Biochemist: How does a binder grip a surface that mixes carboxylates and arginines with aromatic rings and exposed backbone? That is the problem posed by this site on CutA1, a divalent ion tolerance protein from Methanocella.

The target sequence is: MFSVVYIICRDMEEAGRIARALVEERLVACANCDVVRSVYRWGGRIEEDSEVSIVCKTTTDRVPEVVKRVKEMHSYELPCITWWSLDGGYQPYLDWVREETLPGHETKGR

The starting nanobody is: QVQLQESGGGLVQPGGSLRLSCAASGFTISTATMSWVRQAPGEGREWVSDILRNSDRTFYADSVKGRFTIARDNVKNTLYLLMDSLKSDDTAVYYCARNVIPHGSRKAHLFTHWGQGTQVTVSS

Predicted starting complex, target first:
């Protein structure tokens, strides 16, 4: 089973740091970072600002470790970290995602 | 129980310097984004500076950039605001606050806990 993990970060510097760590530690196969316009209610007002999304692909069994690692690095106390299962995909790509998230290719030390 | 206690305010001349302190208890200061917020007489509260949780990244309001420095001492569990080149417009009560940022980190501030404030007066 494969999942997409969706993360919202303060800016590209934070998103880049988190994305790099997740890939280096083989918790996700890849991470796409993009600037987004956020619209939300805050303090009784509608606020608009720029944030950065991270869209990650990984195996579903890795998701708990991804969430834990992101919480350790994230500047928000209550960050958006959400995920959903993929119903399908281009199989050679999914095969690559599984291969790049296999534990034991490197020591998981930090 | 989370508590924040500011100190170090006072009367200074224009161009002078002050260091504000905020002693935190009931949580580990490095696990929270911490902010300084000020309120001038008859004005609303104005965000001054942040230092982000899980990093030492800092951000400042344009009105104080280059003059103020936020820092924290994780051993003493204390937040600081180093204020240089003070101007009369800096006269305010300064508050230390714990900042929970769910979205739009530069503009969205949820200040869940506040100190009592410390008065800074810059007089000619």
């Amino acid at each position: 089973m494969f999942s997409v993990v969706y993360i919202i970060c303060r800016d590209m510097e934070e998103a880049g740091r988190i994305a790099r760590a997740l890939v280096e530690e083989r918790l996700v196969a890849c991470a796409n970072c993009d600037v987004v316009r956020s619209v939300y209610r805050w303090g009784g007002r509608i606020e608009e600002d720029s944030e950065v999304s991270i869209v990650c692909k990984t195996t579903t069994d890795r998701v708990p470790e991804v969430v834990k690692r992101v919480k350790e690095m994230h500047s928000y106390e209550l960050p958006c970290i959400t995920w959903w299962s993929l119903d399908g995909g281009y199989q050679p790509y999914l095969d690559w995602v599984r291969e790049e998230t296999l534990p034991g290719h490197e020591t998981k030390g930090r | 129980q989370v508590q924040l206690q500011e100190s170090g305010g006072g009367l200074v001349q224009p161009g002078g310097s002050l260091r504000l302190s905020c002693a935190a208890s009931g949580f580990t200061i490095s696990t929270a984004t911490m902010s300084w917020v000020r309120q001038a007489p008859g004005e609303g509260r104005e965000w001054v500076s942040d230092i982000l949780r899980n990093s030492d990244r800092t951000f400042y309001a344009d009105s104080v950039k280059g003059r103020f420095t936020i820092a924290r001492d994780n051993v003493k569990n204390t937040l600081y605001l180093l204020m240089d080149s003070l101007k009369s417009d800096d006269t305010a009560v300064y508050y230390c606050a714990r900042n929970v940022i769910p979205h739009g980190s530069r503009k969205a501030h949820l200040f869940t806990h506040w100190g009592q404030g410390t008065q800074v007066t810059v007089s000619s």

Structural biologist: It has to suit each patch in turn. The structures and outcomes here are all computed, with no measured affinities behind them. Numbering runs sequentially along each chain, without an antibody scheme, and each design is compared with its parent, the best so far.

Biochemist: What do T33H in the nanobody's CDR1 and S105Y in its CDR3 do?

Structural biologist: Predicted binding is weaker, so the start remains the parent. T33 originally grazes target S75, and S105 grazes target R10 and D49. Both replacements are bulkier, but this design cannot be placed reliably, so contacts offer no explanation.

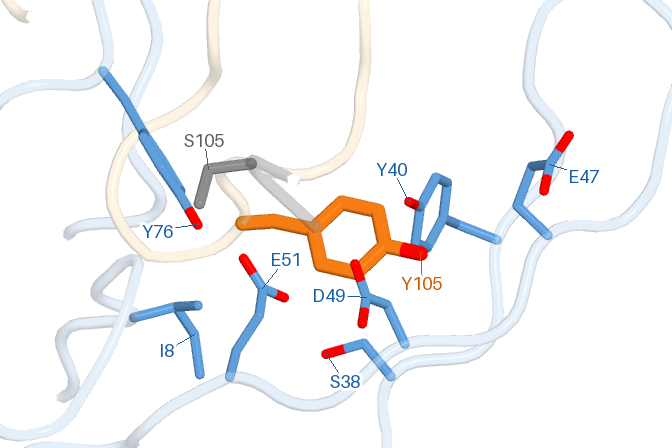
S105Y overlaid on the parent's pose, with the old side chain gray, the new one orange and target residues, including Y40, D49 and E51, blue. Only one of the repeated predictions is pictured each time, with dashes for its possible hydrogen bonds; the text counts only contacts that most of the models share.

Biochemist: And K107Y in CDR3?

Structural biologist: The predicted effect is neutral, and the parent stays. Lysine only brushes target E48, and tyrosine only brushes target E47. A close approach between binder R106 and target R10, both positive, disappears without evident benefit.

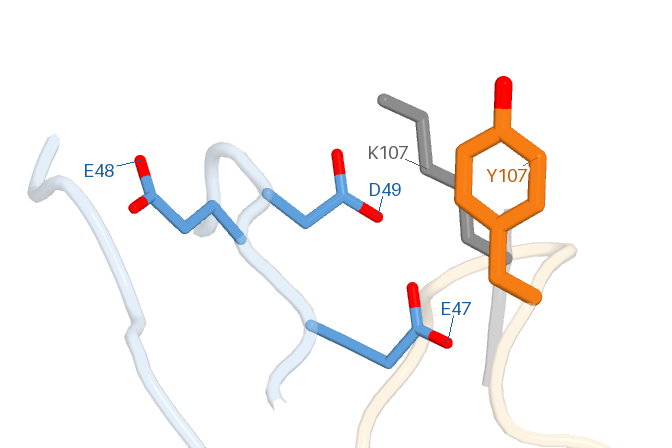
K107Y beside target E47, E48 and D49.

Biochemist: What about I101S, in the same loop?

Structural biologist: Predicted binding is much stronger, and this becomes the parent. Isoleucine rests against target Y76, whereas serine just skims target W42. Some packing is lost, but binder D50 and K107 gain salt bridges to target R10 and E47, respectively, and the G104 backbone hydrogen-bonds to target R10. A smaller residue may let the loop settle into a better arrangement.

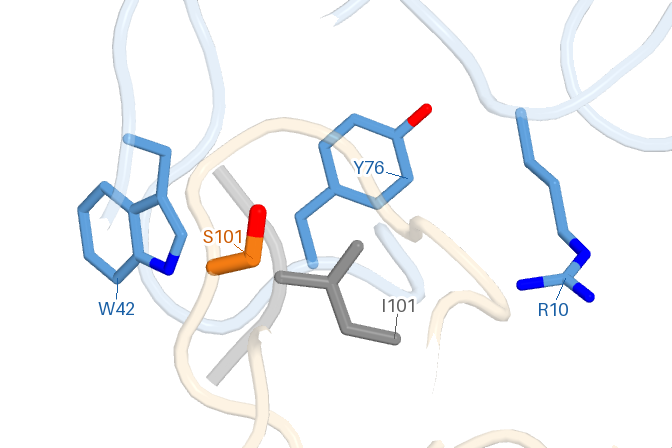
I101S with target R10, W42 and Y76.

Biochemist: How does R57Y in CDR2 fare?

Structural biologist: Its predicted effect is negative, so arginine stays. R57 forms salt bridges with target D11 and E13, while tyrosine lies against target R17 instead. A neutral ring probably cannot replace that charge pairing, even though binder R106 picks up target D11.

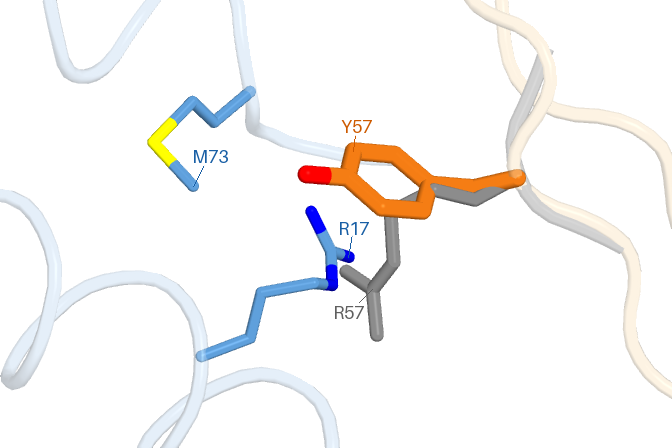
R57Y near target R17 and M73, with the parent overlaid on the new pose.

Biochemist: Suppose CDR3 takes S105G and R106E together.

Structural biologist: The pair weakens predicted binding and is dropped. Binder R106 lies against target R10, so reversing its charge looks attractive, but glutamate finds no steady partner. Glycine, like serine, hardly touches the target, and binder K107 loses its salt bridge to target E47. Neither substitution can be blamed alone.

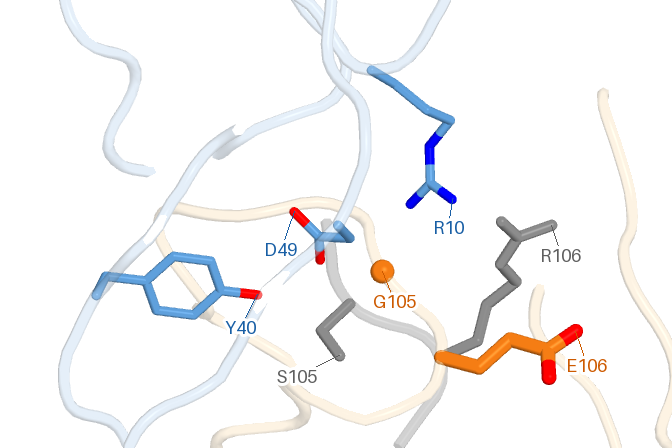
S105G and R106E with target R10, Y40 and D49.

Biochemist: What happens with T31K in CDR1 plus L110M in CDR3?

Structural biologist: The predicted effect is positive, and both carry forward. Binder position 31 only grazes target E77 with either residue. Leucine contacts target W42 and E47, while methionine lies against both target rings, Y40 and W42. Binder G104 also gains a backbone hydrogen bond to target Y76. Flexible methionine may fit the rings better, although this design doesn't separate the substitutions.

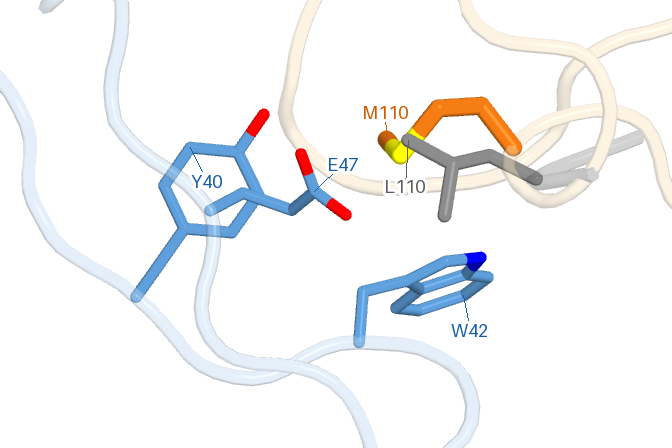
L110M beside target Y40, W42 and E47.

Biochemist: And R57P in CDR2?

Structural biologist: Predicted binding is far weaker, and the parent stands. Proline makes no lasting target contact, so the salt bridges to target D11 and E13 vanish, and binder L52, R53 and N54 each lose some packing. As with tyrosine, the missing charge probably matters, and proline may also distort the loop.

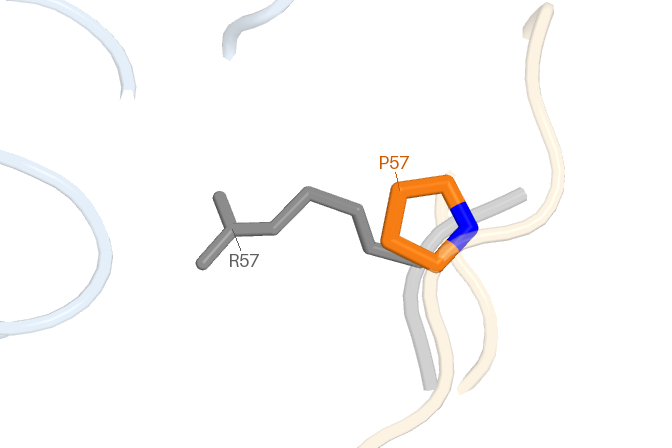
R57P with the parent overlaid on the new pose and no target residue near enough to draw.

Biochemist: What if CDR3 takes S101G along with the reversion M110L?

Structural biologist: Predicted binding is essentially unchanged, so neither is adopted. Serine's packing against target W42 gives way to glancing contacts, and leucine keeps target W42 but loses Y40. Binder K107 gains a hydrogen bond to the target E48 backbone. The substitutions could both be neutral, or they could cancel.

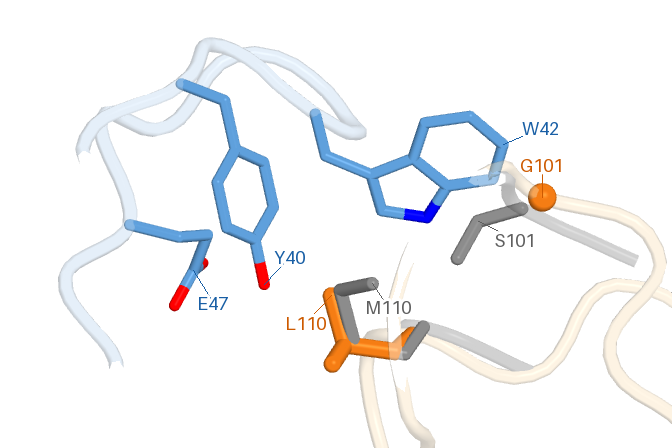
M110L and S101G with target Y40, W42 and E47.

Biochemist: How about S101T?

Structural biologist: It makes no real difference to predicted binding, and serine stays. Both side chains sit against target W42. Threonine's extra methyl brings no apparent advantage, and neighboring binder P102 loses its contact with that ring.

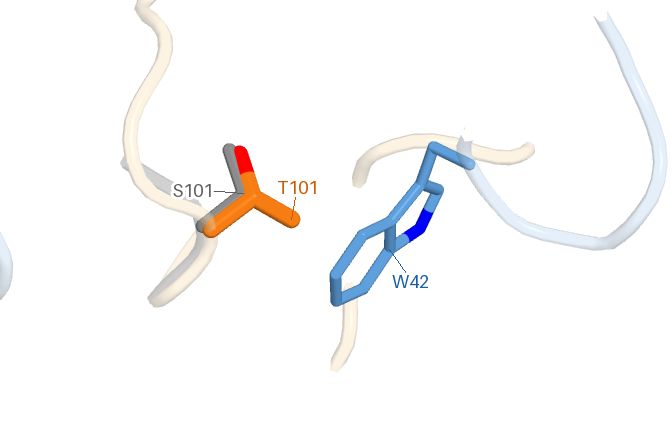
S101T beside target W42.

Biochemist: What does N99P do, early in CDR3?

Structural biologist: The predicted effect is negative, so it is set aside. Either residue merely brushes target E77, but the loop's contacts shift. Binder G104 loses its backbone hydrogen bond to target Y76, while others appear, including a salt bridge from binder R106 to target E51. Proline may constrain the loop unfavorably, but the contacts don't settle it.

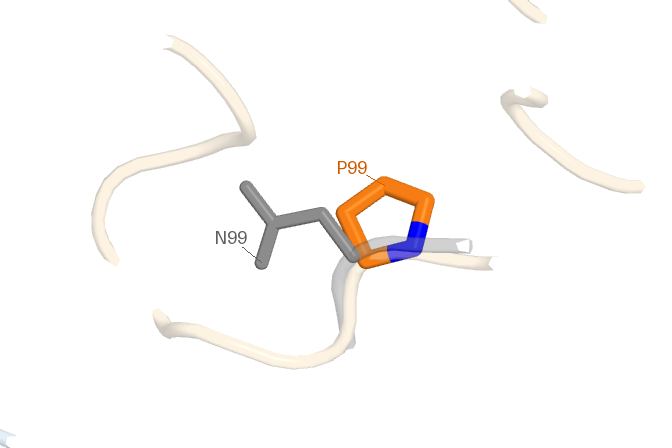
N99P, with no target residue close enough to show.

Biochemist: And M110K with F111Y, farther along CDR3?

Structural biologist: Together they give weaker predicted binding and are not kept. Lysine retains packing against target Y40 and W42, adds hydrogen bonds to both and forms a salt bridge with target D49. Neither aromatic residue at binder position 111 engages the target steadily. The contacts don't explain the loss, though stripping water from lysine's charge could be costly.

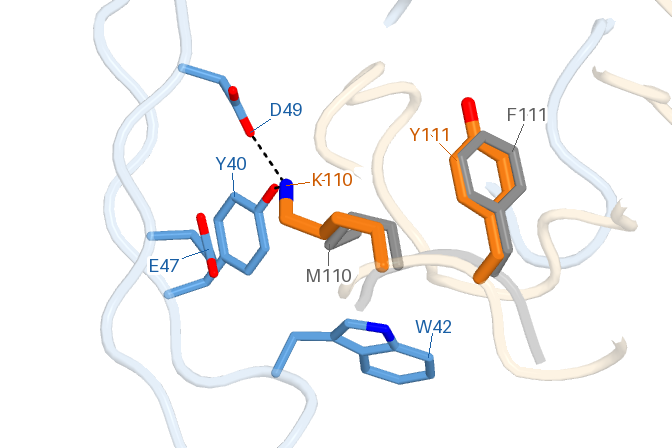
M110K and F111Y with target Y40, W42, E47 and D49.

Biochemist: What about N54G in CDR2, combined with M110L?

Structural biologist: This design is predicted to bind more weakly, leaving the parent in place. N54 hydrogen-bonds to the target backbone at K71, E72 and H74, around a helix end, and glycine has no side-chain amide to do that. Leucine again gives up target Y40. Losing the asparagine is a plausible cause, but it isn't isolated here.

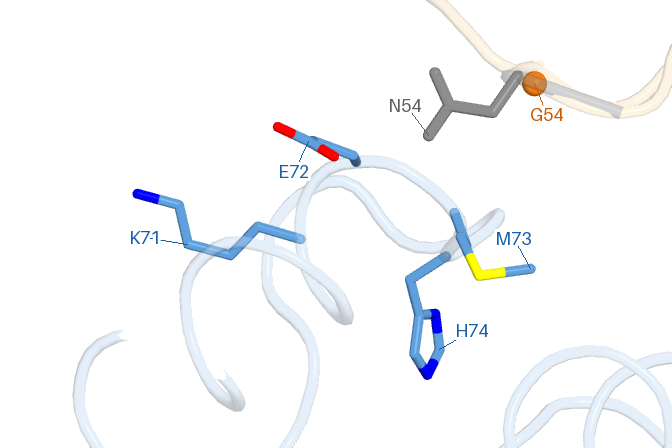
N54G with target K71, E72, M73 and H74.

Biochemist: And its neighbor, S55G?

Structural biologist: Here the predicted effect is negative, so serine remains. It only skims target R17, and glycine has no steady contact, but binder N54 loses its hydrogen bond to the target H74 backbone. Serine may help hold CDR2 in shape, where glycine allows more motion.

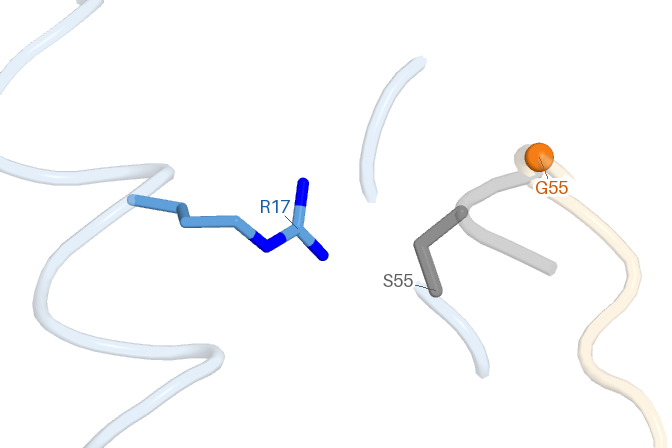
S55G near target R17.

Biochemist: How does CDR3 respond to M110W?

Structural biologist: Predicted binding weakens, and methionine is retained. Tryptophan makes a backbone hydrogen bond to target W42 but loses methionine's packing against target Y40 and W42. A large, rigid ring apparently fits this aromatic patch less well than a flexible chain.

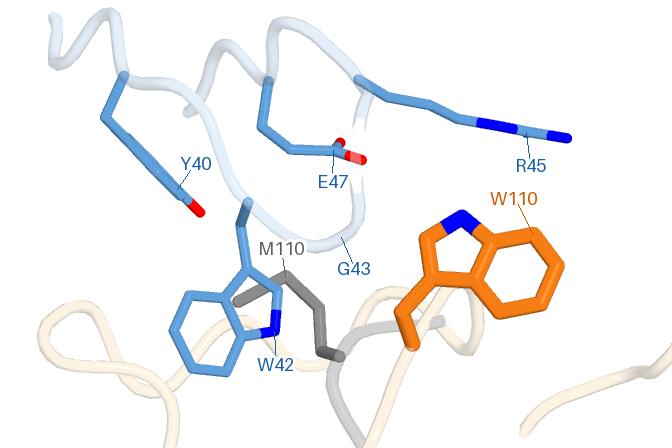
M110W among target Y40, W42, R45 and E47.

Biochemist: What does T33H in CDR1 do on its own?

Structural biologist: Alone, it has a negative predicted effect and is dropped. In this parent, threonine hydrogen-bonds to the target S75 backbone. Histidine only grazes target R10, S75 and E77, and binder N54 loses its packing against target M73. The short hydroxyl-bearing side chain seems better placed to reach that backbone.

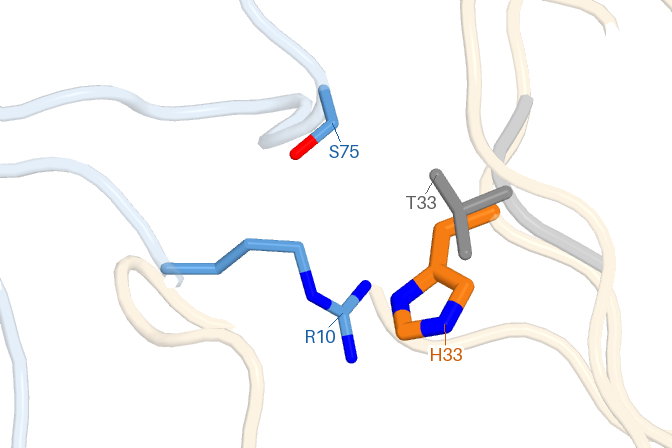
T33H beside target R10 and S75.

Biochemist: And L52S in CDR2?

Structural biologist: The predicted effect is strongly negative, so leucine stays. It lies against target R10 and S75, while serine reaches only S75. Binder R53 also loses its hydrogen bond to the target H74 backbone, and R57 its packing against target E13. Leucine's nonpolar bulk probably braces the surrounding CDR2 contacts.

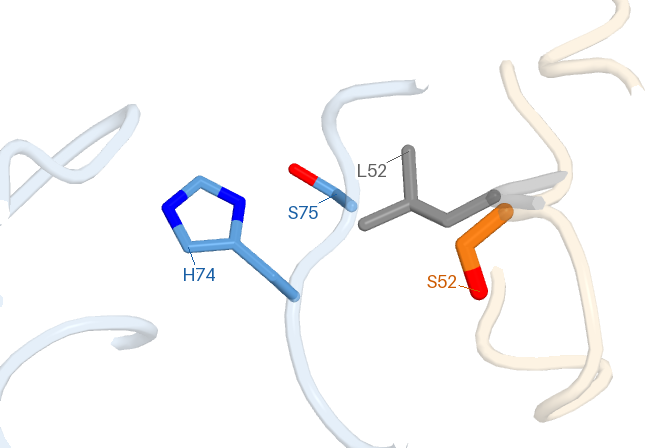
L52S near target H74 and S75, with the parent overlaid on the new pose.

Biochemist: What comes of P102N in CDR3?

Structural biologist: Binding is predicted to be weaker, and proline is kept. Asparagine preserves the packing against target W42 and L78 and adds a hydrogen bond to the L78 backbone. However, binder T33 and R53 lose their bonds to the target backbone at S75 and H74. Proline's rigidity may support a pose that suits all three loops.

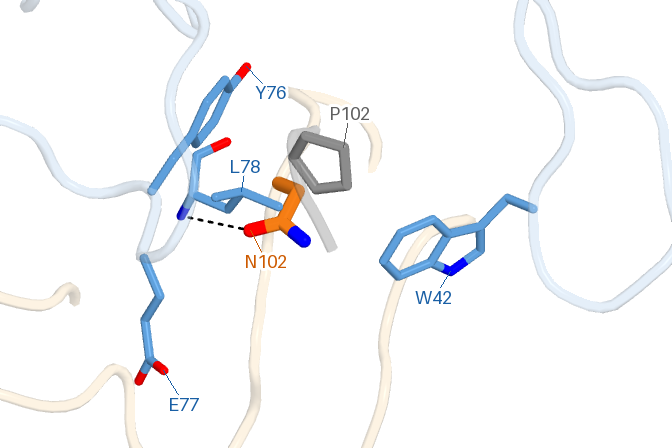
P102N with target W42, Y76, E77 and L78.

Biochemist: And S101G by itself?

Structural biologist: Predicted binding is stronger, making this the new parent. Glycine gives up serine's packing against target W42, but binder V100 now rests against target E77, and the H109 backbone hydrogen-bonds to target W42. Removing the side chain may let the loop seat more closely. Since the same substitution is neutral alongside M110L, methionine appears preferable to leucine in this setting.

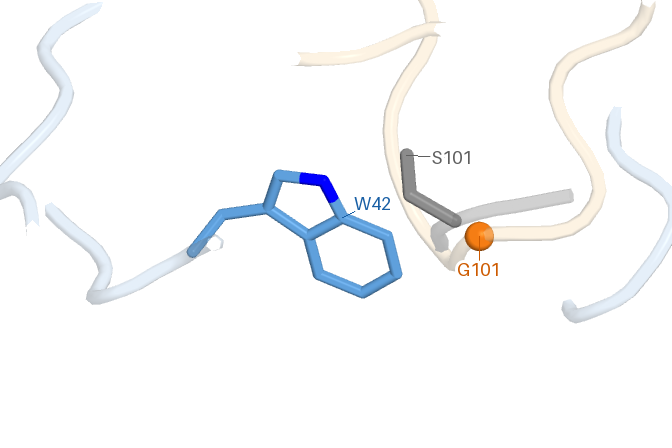
S101G beside target W42.

Biochemist: Which design is best overall?

Structural biologist: That one, which carries T31K, I101G and L110M relative to the start. Its predicted binding is far stronger than the starting nanobody's, and its interface is modelled with confidence.

Its sequence is: QVQLQESGGGLVQPGGSLRLSCAASGFTISKATMSWVRQAPGEGREWVSDILRNSDRTFYADSVKGRFTIARDNVKNTLYLLMDSLKSDDTAVYYCARNVGPHGSRKAHMFTHWGQGTQVTVSS

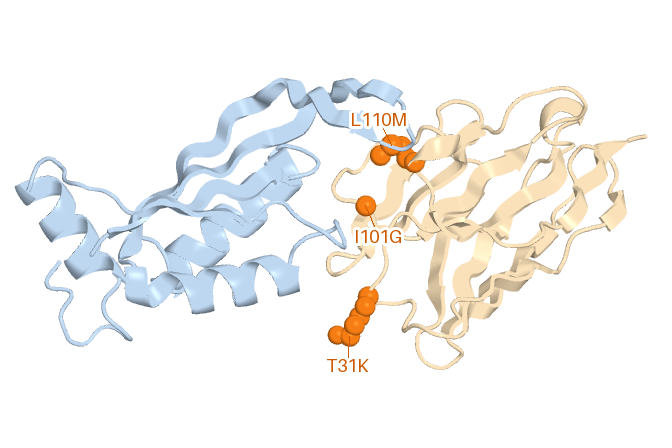
The final complex, with the target pale blue, the binder pale orange and the side chains that differ from the start as orange spheres.

Biochemist: So what does this target want from a binder?

Structural biologist: In CDR2, the predictions favor leucine's bulk at 52 and a positive arginine at 57, facing target D11 and E13. Binder T33, R53 and N54 supply hydrogen bonds to the target backbone between K71 and S75, with S55 apparently in support.

In CDR3, they favor a small residue at 101, with glycine the best of those tried, proline at 102, and flexible, nonpolar methionine at 110 against target Y40 and W42. Binder R98 and K107 pair with target E77 and E47, while binder H103 and H109 add packing and hydrogen bonds, although the worth of those individual contacts is unresolved, as is that of T31K.

The predictions argue against shrinking 52, removing the charge at 57, or placing histidine at 33, glycine at 55, proline at 99 or tryptophan at 110. They also discourage judging a substitution by its own new contacts, because what happens across the neighboring loops seems to matter as much.